The target was a thioesterase from Pseudomonadota, and the sequence used may represent a single domain of the protein. Its site was a helical surface bearing both charged and hydrophobic side chains, bordered by strands and loops. The binder was a nanobody (VHH), numbered here sequentially along its chain rather than by an antibody convention.

Target sequence: MAAEVFIQRFLVAPGDIDELGHVNNIVYLRYAQEMAIAHWRSRALPEMVDAYVWVVTRHEVDYRAQLELGDEVEVRTWVDEAPRGPSWIRFVEVYKAGADKPSAQIKSNWVLLDAQTRRMKRVPPEMAARFMIDQNAG

Starting nanobody sequence: QVQLQESGGGLVQPGGSLRLSCAASGSTISIYMMGWYRQAPGKQRELVAAIFISGNTFYADSVKGRFTISRDNAKNTVYLQMNSLKPEDTAVYYCTAWHFGSSKDYWGQGTQVTVSS

The two are predicted to dock like this:
């Protein structure tokens, strides 16, 4: 089993740009969170979406290159090979289209909570499996 | 609480187009991430498209290039433009609204799309 790589492409929008003409550093975290939400909703069963929420406890970001208005970006995300209790690490890489190295690399720790009580919940193995590639889907 | 009502479904030939509308009431959609799910008979519901508060969009691979989600905050309405329809797009389509970190999604009652010759 290998982690599914979830990929989206879009253009850098005017609202993403700071006064220096480059994508604001905080915006990379918004890309990361939107990608995480989309990936979660693309794979989780409806009852899991109803029963659980994810909150982030830590972001680590490496800013490697700048992005500008109108750049086409490809954002890639995947989860670590296994959660640890309620925690699961997610990776996000932001590429300018055609680049062989990312403009930003993001590592985030996410924690699973019961949606109603907000208590931490261990990540169920059947939930985690949904974010992995089944190499034998015959 | 937001209430959602889909419209625009129907029977269409392969290669045809439909535009689904999702009218919201009770709250403004500008504070929600909005999406479309679909469910074919005997299948699990799947996320088809989403539009975030930021305006960024997501599409499932099976519909990229054919479907477009958009929102009109002034009309409190979300749209799904579906072009180049295929029989495998046949499903009940549901409009949804949610917040980041929220325990509660809001759902419409669904609208049937049938693609058949």
């Amino acid at each position: 089993m290998a982690a599914e790589v979830f990929i989206q492409r879009f253009l850098v929008a005017p609202g993403d740009i700071d006064e220096l003409g480059h994508v604001n550093n905080i915006v990379y975290l918004r890309y990361a969170q939107e990608m995480a939400i989309a990936h979660w909703r693309s794979r989780a069963l409806p009852e899991m979406v109803d029963a659980y929420v994810w909150v982030v406890t830590r972001h680590e970001v490496d800013y490697r290159a700048q992005l500008e208005l109108g750049d086409e970006v490809e954002v890639r995300t995947w989860v670590d090979e296994a959660p640890r209790g309620p925690s699961w690490i997610r990776f996000v890489e932001v590429y300018k289209a055609g680049a062989d190295k990312p403009s930003a690399q993001i590592k985030s720790n996410w924690v699973l909570l019961d949606a109603q009580t907000r208590r931490m919940k261990r990540v169920p193995p059947e939930m985690a499996a949904r974010f992995m590639i089944d190499q034998n889907a015959g | 609480q937001v209430q959602l009502q889909e419209s625009g479904g129907g029977l269409v030939q392969p290669g045809g187009s439909l535009r689904l509308s999702c009218a919201a009431s009770g709250s403004t959609i500008s504070i929600y991430m909005m999406g479309w799910y679909r469910q074919a008979p005997g299948k699990q519901r799947e996320l088809v498209a989403a539009i975030f508060i930021s305006g960024n969009t997501f599409y499932a691979d099976s519909v990229k290039g054919r479907f477009t989600i958009s929102r009109d905050n002034a009309k409190n309405t979300v749209y799904l433009q579906m072009n180049s329809l295929k029989p495998e797009d046949t499903a009940v389509y549901y409009c949804t609204a949610w917040h980041f970190g929220s325990s509660k999604d809001y759902w419409g009652q669904g609208t049937q799309v049938t693609v058949s010759s």

All structures and effects on binding described here were computed predictions, not measurements. Each design made a single substitution in the parent sequence, meaning the best sequence up to that point, and was compared with it.

## Design 1: Gly101Asp

Gly101, in the binder's CDR3, lay just within reach of the target's Val53 and Arg118. Gly101Asp was predicted to be severely damaging and was discarded. No reliable binding arrangement emerged, so the cause could only be inferred: the loop may have needed the small size or backbone freedom of glycine.

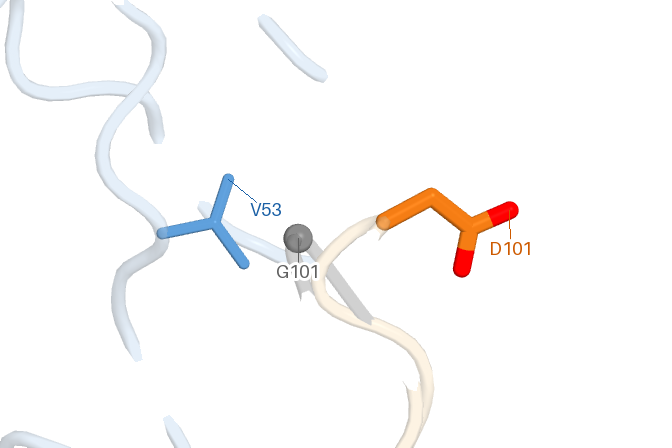
Gly101Asp overlaid on the parent's pose near target Val53, with the old side chain in gray, the new one in orange and target residues in blue. Dashes in these pictures mark polar contacts in a single prediction; the discussion ignores those that don't recur across predictions.

## Design 2: Phe52Tyr

In CDR2, Phe52 rested against Glu34, Ile37 and Ala38 on the target helix. Phe52Tyr brought a large predicted loss, and the parent sequence was retained. The complex could not be modelled with confidence. Tyrosine adds only a hydroxyl group, which suggested that this spot had little room for an extra polar atom.

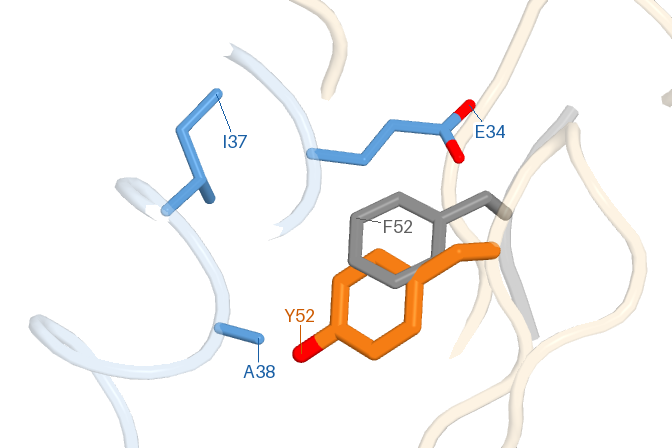
Phe52Tyr with target Glu34, Ile37 and Ala38.

## Design 3: Phe52Val

Phe52Val replaced the same ring, which covered target Glu34, Ile37 and Ala38, with a small branched side chain. This design was predicted to bind far more weakly and was set aside. Its placement was again uncertain. Hydrophobicity alone seemed insufficient, probably because valine could not span the surface that phenylalanine did.

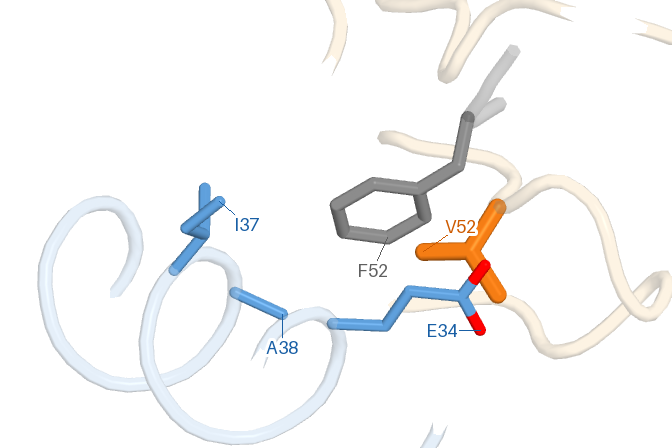
Phe52Val beside target Glu34, Ile37 and Ala38.

## Design 4: Phe100Tyr

Phe100 of CDR3 made nonpolar contact with the target's Ile37 and Trp110. Phe100Tyr was predicted to be advantageous and became the parent sequence. The tyrosine kept those contacts, also leaned against target Gln33, and formed a hydrogen bond to the backbone of target Val56. The hydroxyl probably helped because it found a polar partner while the ring stayed in place.

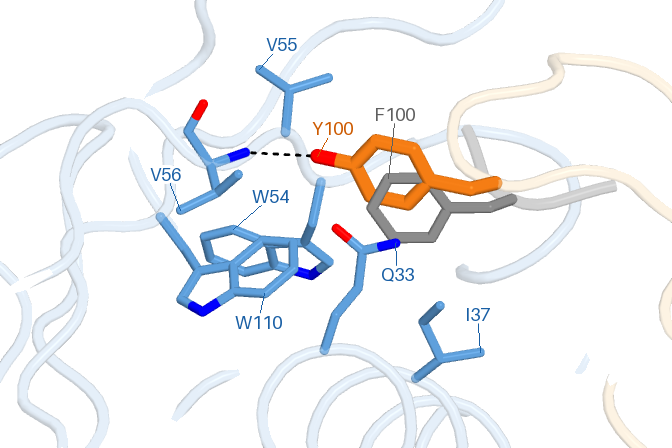
Phe100Tyr among target Gln33, Ile37, Trp54, Val55, Val56 and Trp110.

## Design 5: Ser103Arg

Further along CDR3, Ser103 touched target Ala115. Ser103Arg was predicted to be tolerated, with essentially no change, and the parent sequence stood. The arginine found no lasting partner, and the binder's Tyr100 lost both its bond to Val56 and its contact with Trp110. That these losses carried no evident cost suggested that neither was essential.

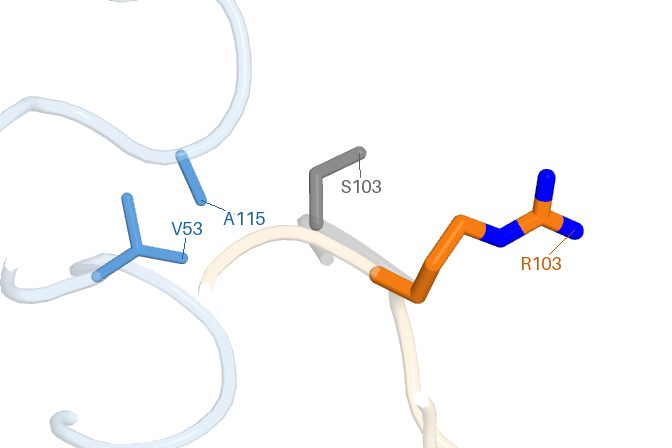
Ser103Arg near target Val53 and Ala115.

## Design 6: Tyr100Val

Tyr100Val removed the side chain that lay against target Gln33, Ile37 and Trp110 and bonded to the Val56 backbone. The result was a large predicted loss, so tyrosine stayed. Valine reached only Ile37, and the backbone of the binder's Gly101 lost a hydrogen bond to target Arg118. A long aromatic side chain appeared necessary both to fill this part of the site and to position the adjoining loop.

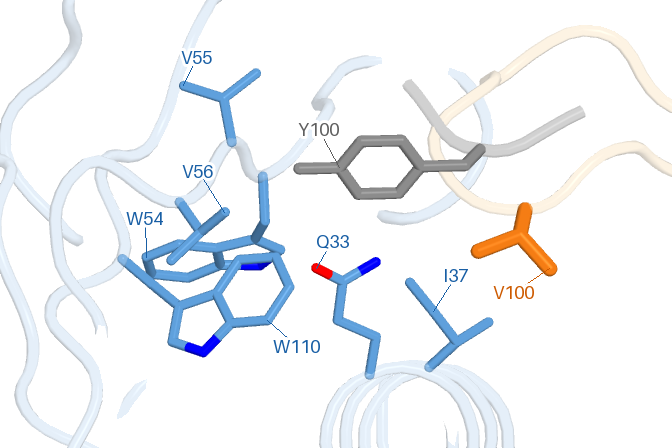
Tyr100Val among target Gln33, Ile37, Trp54, Val55, Val56 and Trp110.

## Design 7: Gly101Met

In the current parent sequence, Gly101 bonded through its backbone to target Arg118. Gly101Met was predicted to bind more weakly and was not kept. Methionine made contact with target Val55, but the Arg118 bond disappeared, as did that between Tyr100 and Val56. The binder's Asp105 also came close to the similarly charged target Asp50. Making room for a side chain had probably displaced CDR3, at a cost greater than the new contact repaid.

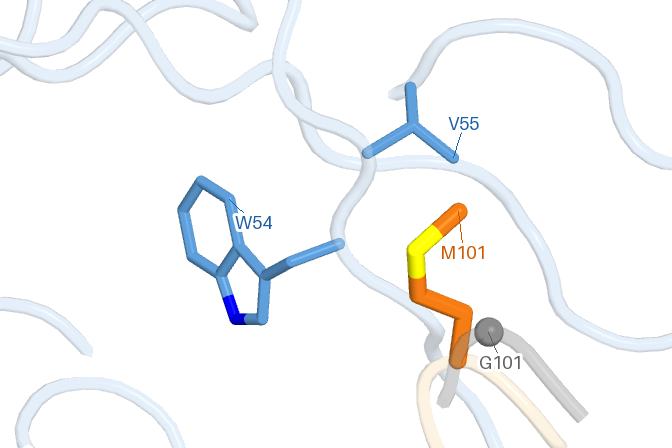
Gly101Met beside target Trp54 and Val55.

## Design 8: Phe52Tyr

Phe52Tyr was tried again, now with Tyr100 present and with Phe52 lying against target Glu34 and Ile37. The substitution was predicted to be damaging, and phenylalanine was retained. The new ring touched Glu34 and Ala38 but no longer Ile37, while the binder's Tyr100 picked up target Val55. The hydroxyl gained no hydrogen bond to the target and may have pushed the ring off its hydrophobic partner.

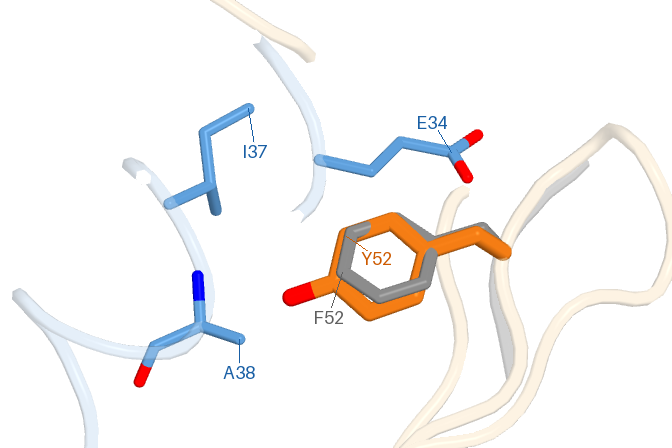
Phe52Tyr in the Tyr100 background, with target Glu34, Ile37 and Ala38.

## Design 9: Ser54Asn

Ser54 of CDR2 sat against target Arg30 and was hydrogen-bonded to Glu34. A large predicted loss followed from Ser54Asn, which was dropped. No dependable model of the complex was obtained. Asparagine can also donate hydrogen bonds, so its greater bulk or different geometry was the likelier problem.

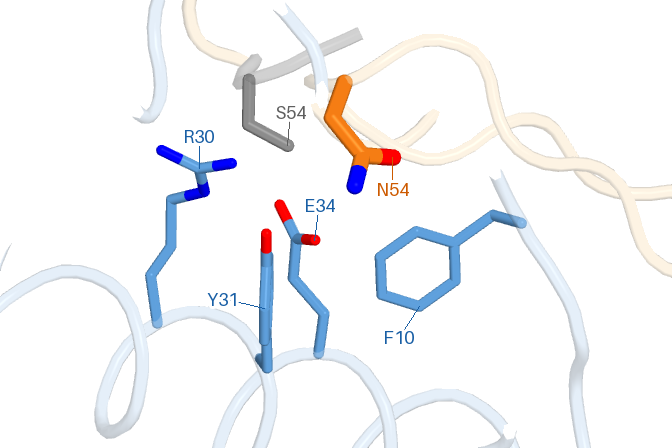
Ser54Asn with target Phe10, Arg30, Tyr31 and Glu34.

## Design 10: Ser54Asp

Ser54Asp put a negative charge in place of the same serine, next to target Arg30 and Glu34. It was predicted to be strongly damaging, leaving the parent sequence unchanged. This binder also lacked a well-defined position on the target. Aspartate might have paired with Arg30, but it could not donate a hydrogen bond to Glu34 and would tend to repel it. Together, the Ser54 variants pointed to a need for a small donor.

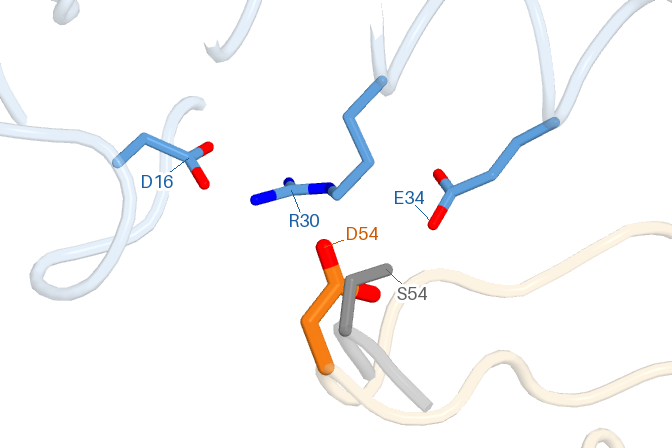
Ser54Asp overlaid on the parent's pose, with target Asp16, Arg30 and Glu34.

## Design 11: Ile29Ser

Ile29, in CDR1, had no consistent contact with the target. Ile29Ser produced a large predicted gain and was carried forward. Serine made no steady contact either, but the interface shifted around it. The binder's Tyr32 and Tyr100 both formed hydrogen bonds to target Gln33, and its Met33 settled against target Arg41, while Tyr100 left Val56 and Trp110. The effect was presumably indirect, with the smaller residue allowing CDR1 to lie differently.

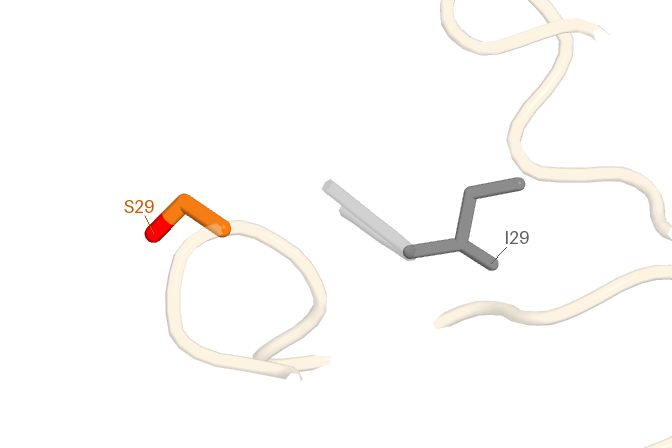
Ile29Ser with the parent binder overlaid on the new pose, where no target residue is near enough to be drawn.

## Design 12: Ser102Tyr

Ser102 of CDR3 only grazed target Val53 and Arg118. With Ser102Tyr the nanobody was predicted to bind more tightly, and this became the parent sequence. The ring lay against Val53, Leu113 and Arg118, covering a largely nonpolar patch that serine had left underused. This apparently outweighed the loss of the Gly101 backbone bond to Arg118 and the Ser103 contact with Ala115.

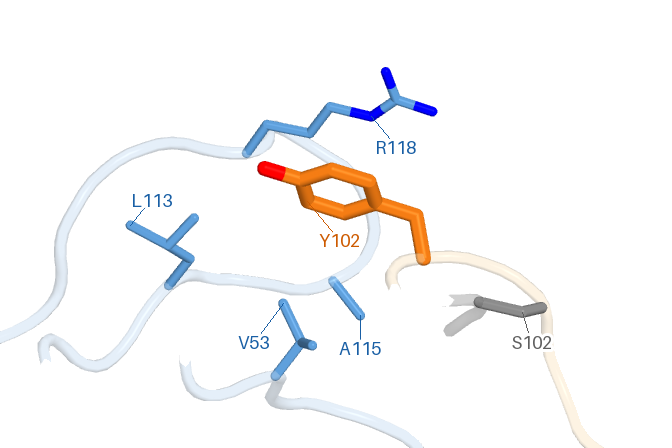
Ser102Tyr with target Val53, Leu113, Ala115 and Arg118.

## Design 13: Gly101Arg

Now flanked by tyrosines, Gly101 made only marginal contact with target Val53. Gly101Arg was predicted to bind much more weakly and was rejected. Arginine gained no stable partner. The binder's Tyr100 came away from Gln33, its framework Tyr37 lost a hydrogen bond to Arg41, and its Asp105 approached Asp50. Acidic, hydrophobic and basic replacements had all fared worse than glycine, which implicated loop shape more than any particular chemistry.

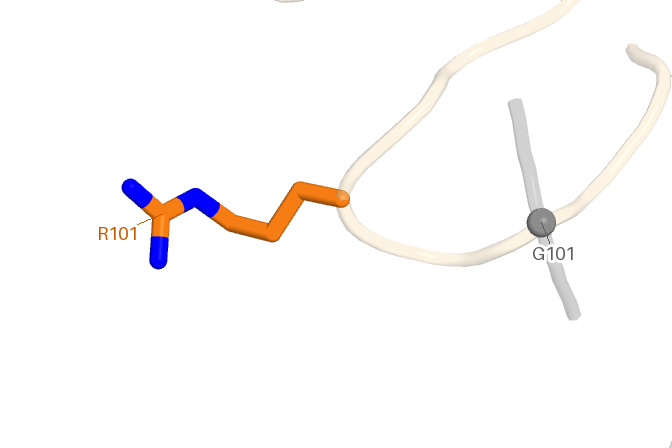
Gly101Arg with the parent binder overlaid on the new pose, with no target residue close enough to show.

## Design 14: Tyr32Phe

Tyr32 of CDR1 was hydrogen-bonded to target Gln33 and rested on Ile37. Removing its hydroxyl by Tyr32Phe was predicted to be highly damaging, and tyrosine was kept. Phenylalanine still touched Gln33, Glu34 and Ile37, but the hydrogen bond was gone, and the binder's Phe58 lost contact with target Gln8. The bond to Gln33 probably fixed the binder's orientation in a way that packing could not.

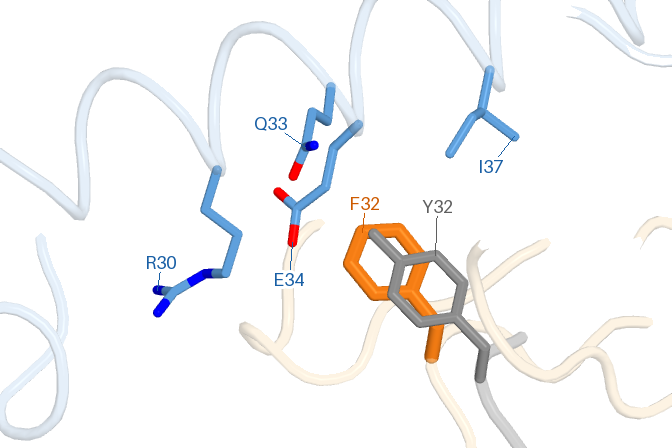
Tyr32Phe with target Arg30, Gln33, Glu34 and Ile37.

## Design 15: Asp105Gly

Asp105 of CDR3 formed a salt bridge with target Arg41. Asp105Gly led to a large predicted loss and was not adopted. No convincing bound arrangement remained. Removal of the charge pair was the simplest explanation, although glycine may also have loosened the loop.

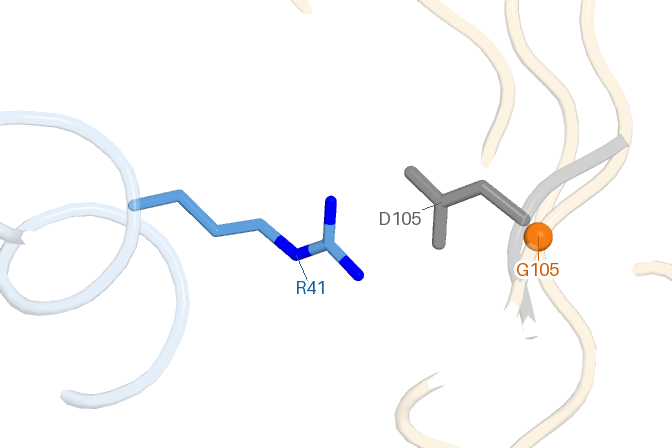
Asp105Gly overlaid on the parent's pose beside target Arg41.

## What the target wanted

The best sequence was design 12, Ile29Ser/Phe100Tyr/Ser102Tyr. It had a confidently modelled interface and was predicted to bind far more tightly than the starting nanobody.

Final nanobody sequence: QVQLQESGGGLVQPGGSLRLSCAASGSTSSIYMMGWYRQAPGKQRELVAAIFISGNTFYADSVKGRFTISRDNAKNTVYLQMNSLKPEDTAVYYCTAWHYGYSKDYWGQGTQVTVSS

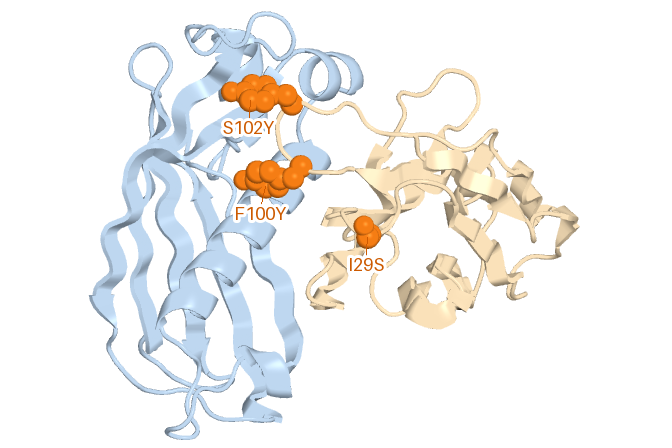
The final complex, with the target in pale blue, the binder in pale orange and the side chains that differ from the start as orange spheres.

The predictions favored aromatic rings around target Ile37, with hydroxyls where they had partners. The binder's Tyr32 and Tyr100 both bonded to target Gln33, whereas position 52 preferred plain phenylalanine. Tyrosine at binder position 102 extended the interface over target Val53, Leu113 and Arg118. The charged parts of the helix were best met by the small donor Ser54 at target Glu34 and the acidic Asp105 at target Arg41. The binder's Met33, Tyr37, Leu47, Asn56, Phe58, Lys64 and Trp98 also contacted the target but were never varied.

The predictions also favored serine over isoleucine at binder position 29 and glycine at 101, probably for their effects on loop shape, while position 103 tolerated arginine. They argued against replacing the rings at 52 or 100 with valine, adding a hydroxyl at 52 or removing it at 32, enlarging residues 54 or 101, and giving up the acid at 105.